Engineer: What is the target?

Analyst: It is PRELI domain-containing protein 1, mitochondrial-like, from Lingula unguis, possibly just one domain of it.

Engineer: The target sequence is: MKYTSLTATFPYAWEDFIKAFWKMFPNPYNPQVVVEDVLERNIQDGKLYTKRILVKSFANFPKWVETLLRGATRTCVIEESIVDVENRTFVTYVRNITQTAVVVEERCTYKSSTTSNSETECDRQAWATSGLWGVAAALETVAMREFVKDTELTNKGLLLTLQTLHGRT

Our starting minibinder, 83 residues long, is: MSIKAKLKILFDKGLLEKVFEKLEEFGEDAAEFFRILEFAYKFGFSKEEFEEFVDDLIEAYKENLEEFEKEFEEVYNEVMAEQ

A model of the two together, with the target as the first chain:
Amino acid sequence: MKYTSLTATFPYAWEDFIKAFWKMFPNPYNPQVVVEDVLERNIQDGKLYTKRILVKSFANFPKWVETLLRGATRTCVIEESIVDVENRTFVTYVRNITQTAVVVEERCTYKSSTTSNSETECDRQAWATSGLWGVAAALETVAMREFVKDTELTNKGLLLTLQTLHGRT
Amino acid sequence: MSIKAKLKILFDKGLLEKVFEKLEEFGEDAAEFFRILEFAYKFGFSKEEFEEFVDDLIEAYKENLEEFEKEFEEVYNEVMAEQ
């Protein structure tokens, strides 16, 4: 199992951030997201529950990984999330449901900055786990490297969407 | 010389299997590393695929790599001396 923890700060209020989060796809930084679809959404006790599917297409796996995966480069992920307006928190949980030779799980928390109501803080944790004997350690390493790269691109896409919708704050 | 450089030399000379015959000479963690390399070698990756796998495996074990290099130095010298 590989673990990482990443933080980011966006110079936009939490409510503006949440609006951009739902509108970010498609964008120039995230061409790998080929499908985005909300599967379920409902409101319970002042909280918005959403489940969506993303289909991602990746083309830069190491050749040994491509050989191991028999050329499959599409990954389906499920994202489950809760927007809690009262507490001004947004929590997401993401996992792949295909290409499960390695499973990458991600938990994010988005909240107003403790130092400024015009900033949003992101705390991201991720785990990469493979049970595939002989290659698990190397495959988890590759998956985590690609996760970090994908996270950097996702954050750029979010920032671009924020700038387009709300301008610089 | 790095662990990767020694592995490349042994691969090119067709001597890498001689290392796998000596796994008992490694400590437990180093033996695991070289068993994984044996699996990849026998799986039938091309040379390029194997080299990329070695890079990713070295990254996965980076915190132990210095110790592995010390243990491998001895085995590498044994294999090369047997030529």

Where does it sit?

Analyst: Against two helical stretches of the target, one around Trp64 and another running from Ala136 through Arg145, plus the loop from Trp133 to Val135. The binder mainly uses its third and fourth helices. All structures and binding changes here are computed, and none is confirmed by measurement.

Engineer: What happens if we change the binder's isoleucine 36 to glutamate and phenylalanine 53 to valine?

Analyst: The modelled interface improves. In helix 3, Ile36 touches only the target's Gly134, while Glu36 also reaches Val135 and Ala137 and hydrogen-bonds to the backbone of Ala137 and Ala138. A carboxylate plausibly suits this spot because a helix's first turn has unpaired amide groups.

In helix 4, the smaller Val53 keeps contact with the target's Trp64 but gives up Val135 and Ala138. The binder's Phe43 now meets Leu68, its Leu57 meets Ala138, and its Glu52 bonds to the Trp64 backbone. Neither mutation can take sole credit, and both enter the baseline.

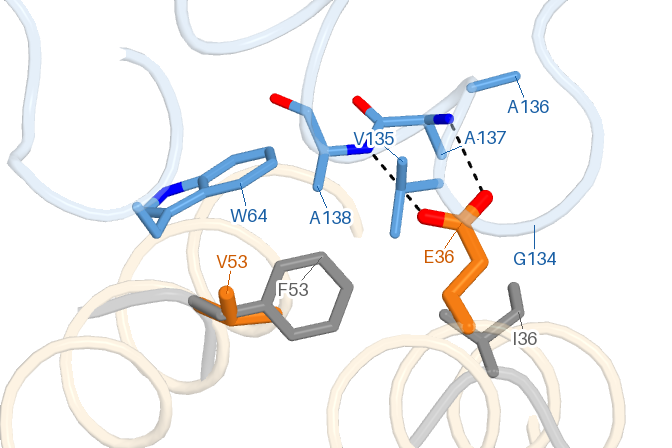
Isoleucine 36 to glutamate and phenylalanine 53 to valine near the target's Trp64 and Gly134 to Ala138, with old side chains gray, new ones orange and target residues blue. Here and below, any dashes link polar atoms that lie close in one sampled model; only those that persist from model to model count as bonds in the text.

Engineer: How about glutamate 36 to alanine with alanine 60 to glutamine?

Analyst: Predicted affinity decreases sharply, and the binder has no reliable placement. Alanine cannot make Glu36's side-chain hydrogen bonds. Ala60, in helix 4, lies against the target's Thr141 and bonds to Lys2 through its backbone, so glutamine may crowd a close approach. We keep the baseline.

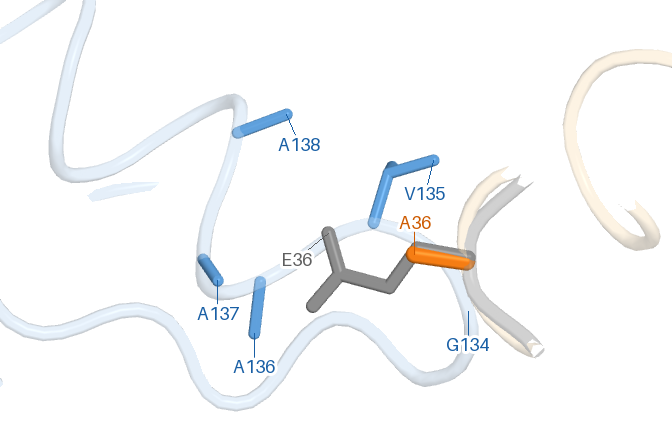
Glutamate 36 to alanine, overlaid on the earlier pose beside the target's Gly134 to Ala138.

Engineer: And glutamate 52 to arginine with aspartate 56 to methionine?

Analyst: That variant is predicted to bind far worse, with no dependable pose. Both positions are in helix 4. Glu52 bonds to the backbone of the target's Lys63 and Trp64, while Asp56 hydrogen-bonds to Trp64 and forms a salt bridge with Arg145. Removing both acids and adding a positive charge probably clashes with this basic surface.

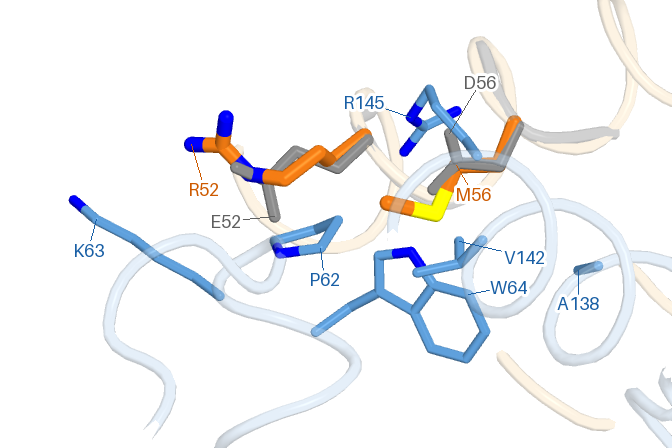
Glutamate 52 to arginine and aspartate 56 to methionine, overlaid on the earlier pose near the target's Lys63, Trp64 and Arg145.

Engineer: What about phenylalanine 43 to glutamine and leucine 57 to tyrosine?

Analyst: The modelled interface deteriorates severely, leaving the binder's position uncertain. Phe43 in helix 3 and Leu57 in helix 4 make nonpolar contacts with the target's Leu68 and Ala138, respectively. Glutamine may be too polar for the first, or tyrosine may fit the second poorly.

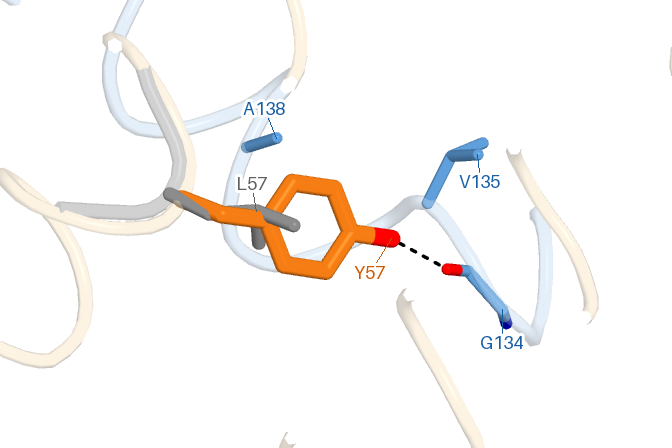
Leucine 57 to tyrosine near the target's Gly134, Val135 and Ala138.

Engineer: Suppose we change phenylalanine 39 to methionine and phenylalanine 45 to tryptophan.

Analyst: The pair is computed to be strongly unfavorable, and no clear docking emerges. Phe39, in helix 3, covers the target's loop from Trp133 to Val135, and methionine lacks its flat face. Phe45, in a binder loop, rests on the target's Trp64 and Thr67, where a larger ring may not fit.

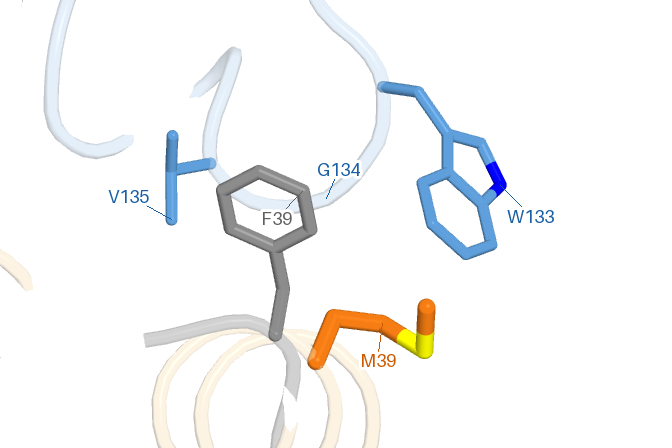
Phenylalanine 39 to methionine beside the target's Trp133, Gly134 and Val135.

Engineer: What do glutamate 49 to aspartate and leucine 57 to threonine do?

Analyst: They are predicted to impair binding greatly, with no trustworthy pose. From helix 4, Glu49 lies along the target's Lys63 and Trp64 and hydrogen-bonds to Thr67. Aspartate keeps the charge but may fall short, while threonine offers the target's Ala138 less nonpolar surface than leucine.

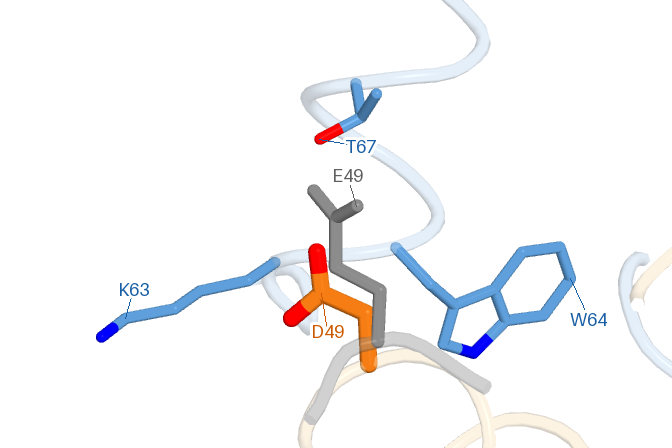
Glutamate 49 to aspartate near the target's Lys63, Trp64 and Thr67.

Engineer: And glutamate 36 to phenylalanine with tyrosine 61 to aspartate?

Analyst: Predicted affinity decreases steeply, and the placement becomes unreliable. Phenylalanine cannot reproduce Glu36's hydrogen bonds to the target backbone. In helix 4, aspartate replaces a ring touching the target's Ala137 with a short, charged group. Either loss could matter.

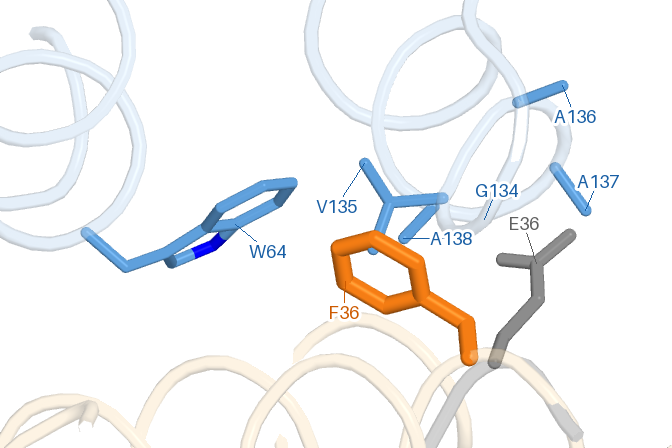
Glutamate 36 to phenylalanine, overlaid on the earlier pose near the target's Trp64 and Gly134 to Ala138.

Engineer: How does phenylalanine 39 to isoleucine fare with glutamate 49 to phenylalanine?

Analyst: The variant is predicted to bind much worse and finds no convincing pose. Branched isoleucine may cover the target's loop around Gly134 less well than a ring. Phenylalanine at 49 has neither a charge to complement the target's Lys63 nor a way to hydrogen-bond to Thr67.

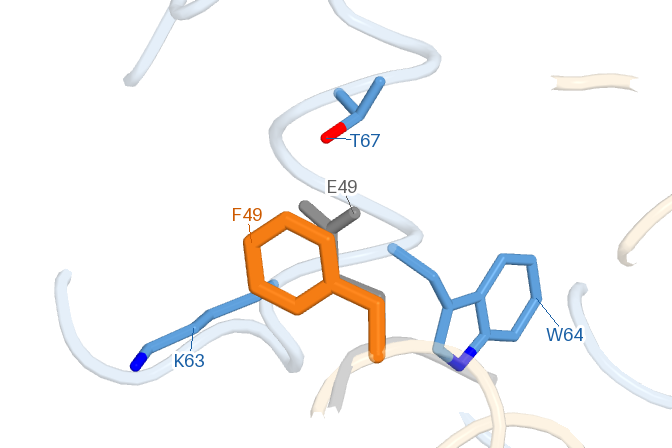
Glutamate 49 to phenylalanine beside the target's Lys63, Trp64 and Thr67.

Engineer: What about phenylalanine 11 to tyrosine and phenylalanine 39 to tyrosine?

Analyst: Predicted affinity increases. Position 11, in helix 1, has no consistent target contact before or after. Tyr39 keeps the aromatic ring and touches the same target residues, Trp133, Gly134 and Val135, while the binder's Glu48 loses its packing against Lys63. These contacts don't explain the gain. Both tyrosines join the baseline.

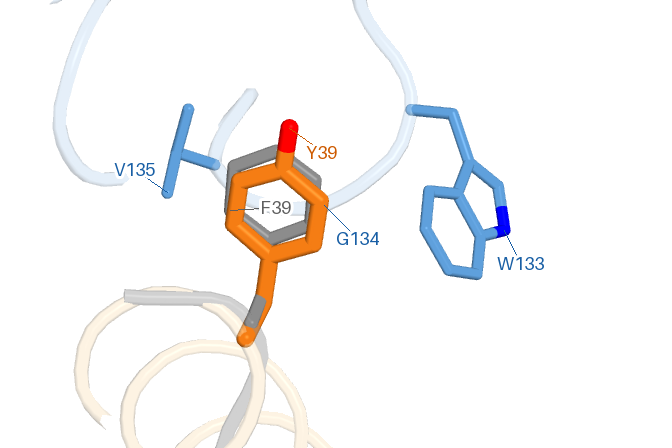
Phenylalanine 39 to tyrosine against the target's Trp133, Gly134 and Val135.

Engineer: From there, what about tyrosine 39 to valine and aspartate 56 to valine?

Analyst: The modelled interface deteriorates badly, and no settled pose remains. Valine at 39 offers the target's loop much less surface. At 56 it can neither hydrogen-bond to the target's Trp64 nor pair with Arg145. The baseline stands.

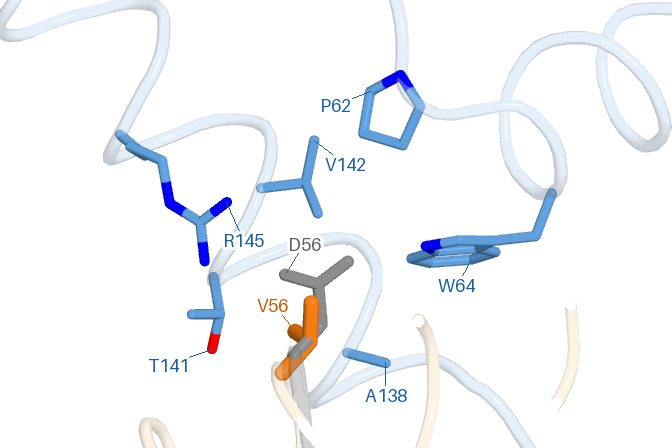
Aspartate 56 to valine near the target's Trp64, Val142 and Arg145.

Engineer: And phenylalanine 43 to arginine with alanine 60 to glutamine?

Analyst: This is computed to be highly unfavorable, with the docking unresolved. Arginine puts a charge where Phe43 meets the target's nonpolar Leu68. Ala60 now touches both Ala137 and Thr141 on the target, so crowding by glutamine is again plausible, though that mutation never appears alone.

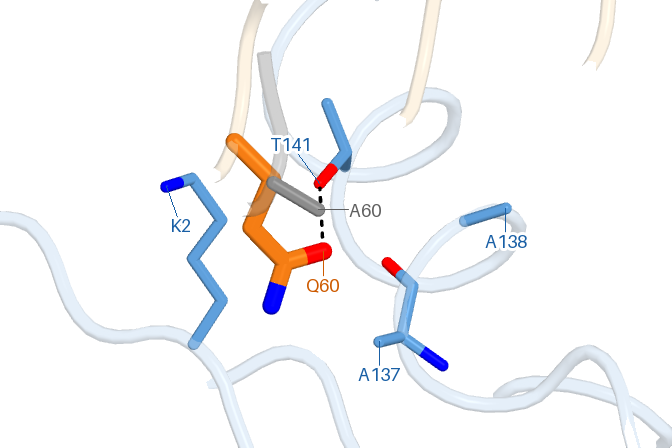
Alanine 60 to glutamine near the target's Lys2, Ala137 and Thr141.

Engineer: What follows from tyrosine 39 to isoleucine and aspartate 56 to phenylalanine?

Analyst: Predicted affinity decreases greatly, and the pose cannot be trusted. Position 39 again loses its ring. A ring at 56 is probably a poor exchange for the small acid that links the target's Trp64 and Arg145.

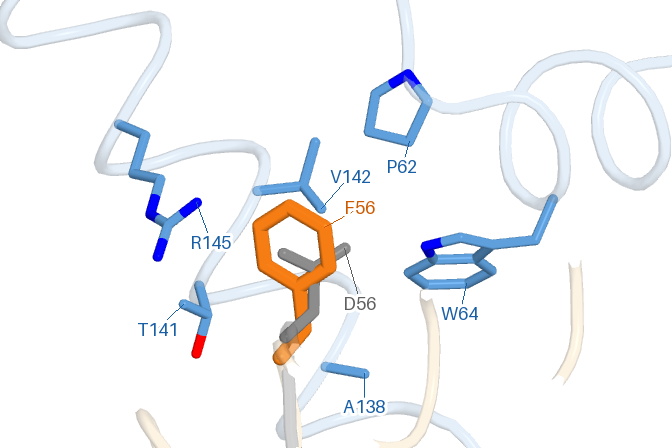
Aspartate 56 to phenylalanine among the target's Trp64, Val142 and Arg145.

Engineer: How about phenylalanine 45 to tryptophan with glutamate 59 to glutamine?

Analyst: They are predicted to impair binding severely, without a well-defined complex. Tryptophan may again be too bulky beside the target's Trp64 and Thr67. Glu59, in helix 4, touches the target's Thr141 and forms a salt bridge with Arg145, which neutral glutamine cannot make.

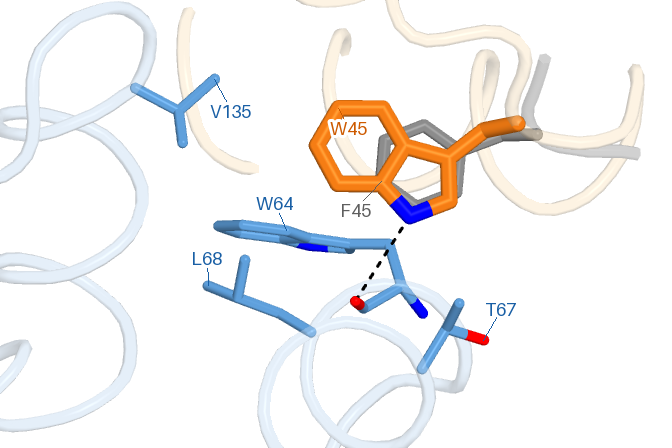
Phenylalanine 45 to tryptophan near the target's Trp64, Thr67 and Leu68.

Engineer: And glutamate 25 to arginine with tyrosine 61 to phenylalanine?

Analyst: This variant is predicted to bind better. Position 25, in helix 2, makes no lasting target contact with either side chain. Phe61 drops the hydroxyl and still touches the target's Ala137, and the binder's Glu36 gains a hydrogen bond to the Ala136 backbone. That may reflect a closer fit at the helix's start, but we can't tell which mutation is responsible. Both carry forward.

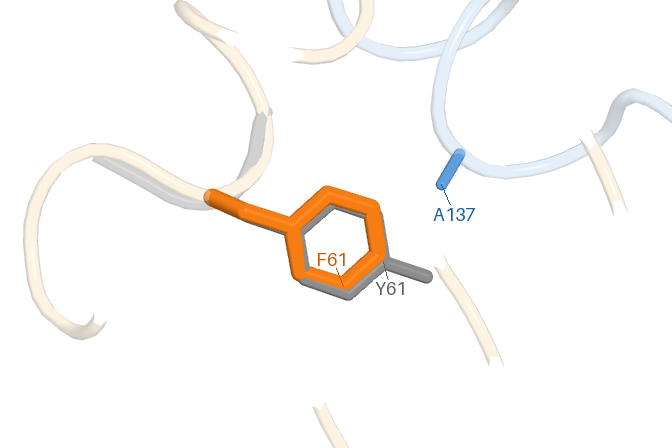
Tyrosine 61 to phenylalanine beside the target's Ala137.

Engineer: What about phenylalanine 43 to serine and aspartate 56 to glutamate?

Analyst: The modelled interface deteriorates greatly. Ser43 has no stable contact with the target, so the Leu68 contact goes. Glu56 keeps the salt bridge to the target's Arg145 and touches Trp64, Ala138 and Val142, but loses the hydrogen bond to Trp64. The binder's Glu52 also comes to rest against Trp64. Keeping the charge evidently isn't enough to offset one or both losses, and the baseline stays.

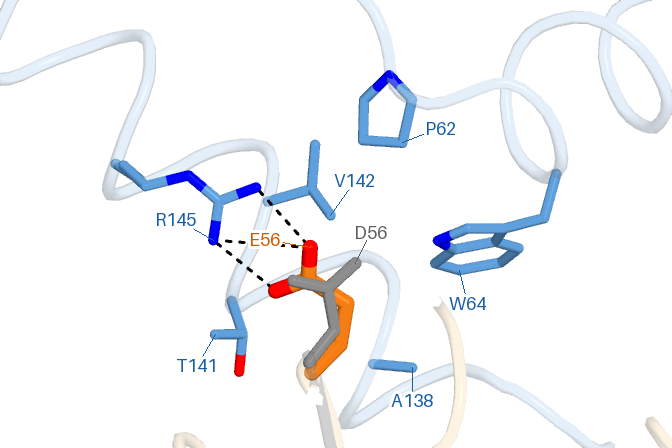
Aspartate 56 to glutamate near the target's Trp64, Ala138, Val142 and Arg145.

Engineer: Which design is best overall?

Analyst: The one carrying Tyr11, Arg25, Glu36, Tyr39, Val53 and Phe61. It is predicted to bind far better than the start, with a confidently modelled interface. Its sequence is: MSIKAKLKILYDKGLLEKVFEKLERFGEDAAEFFRELEYAYKFGFSKEEFEEVVDDLIEAFKENLEEFEKEFEEVYNEVMAEQ

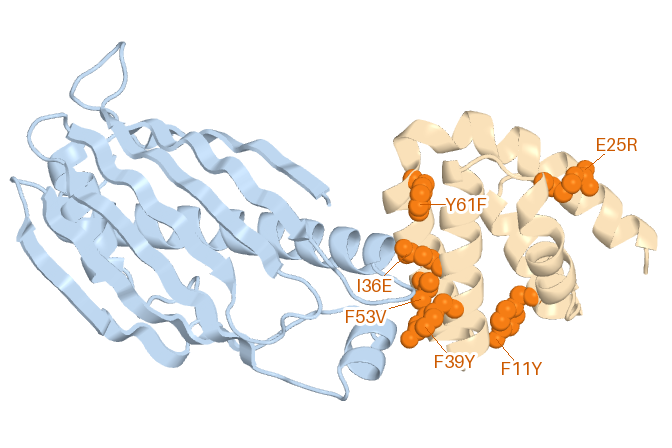
The final complex, with the target pale blue, the binder pale orange and side chains that differ from the start as orange spheres.

Engineer: So what does this target want from a binder?

Analyst: The predictions favor well-placed acids around a nonpolar patch. The binder's Glu36 bonds to the target backbone from Ala136 to Ala138. Its Glu48, Glu49 and Glu52 engage the stretch from Lys63 to Thr67, and its short Asp56 links Trp64 with Arg145.

For packing, they favor an aromatic ring at 39 over the target's Gly134 and Val135, and phenylalanines at 43, 45 and 61 against Leu68, Trp64 and Ala137, respectively. Valine at 53, leucine at 57 and a small alanine at 60 complete the surface.

They disfavor removing the acids at 36, 49, 52 or 56, changing the length of those at 49 or 56, losing the rings at 39, 43 or 61, and enlarging 45 or 60. Since every mutation comes with a partner, each of these preferences is an inference.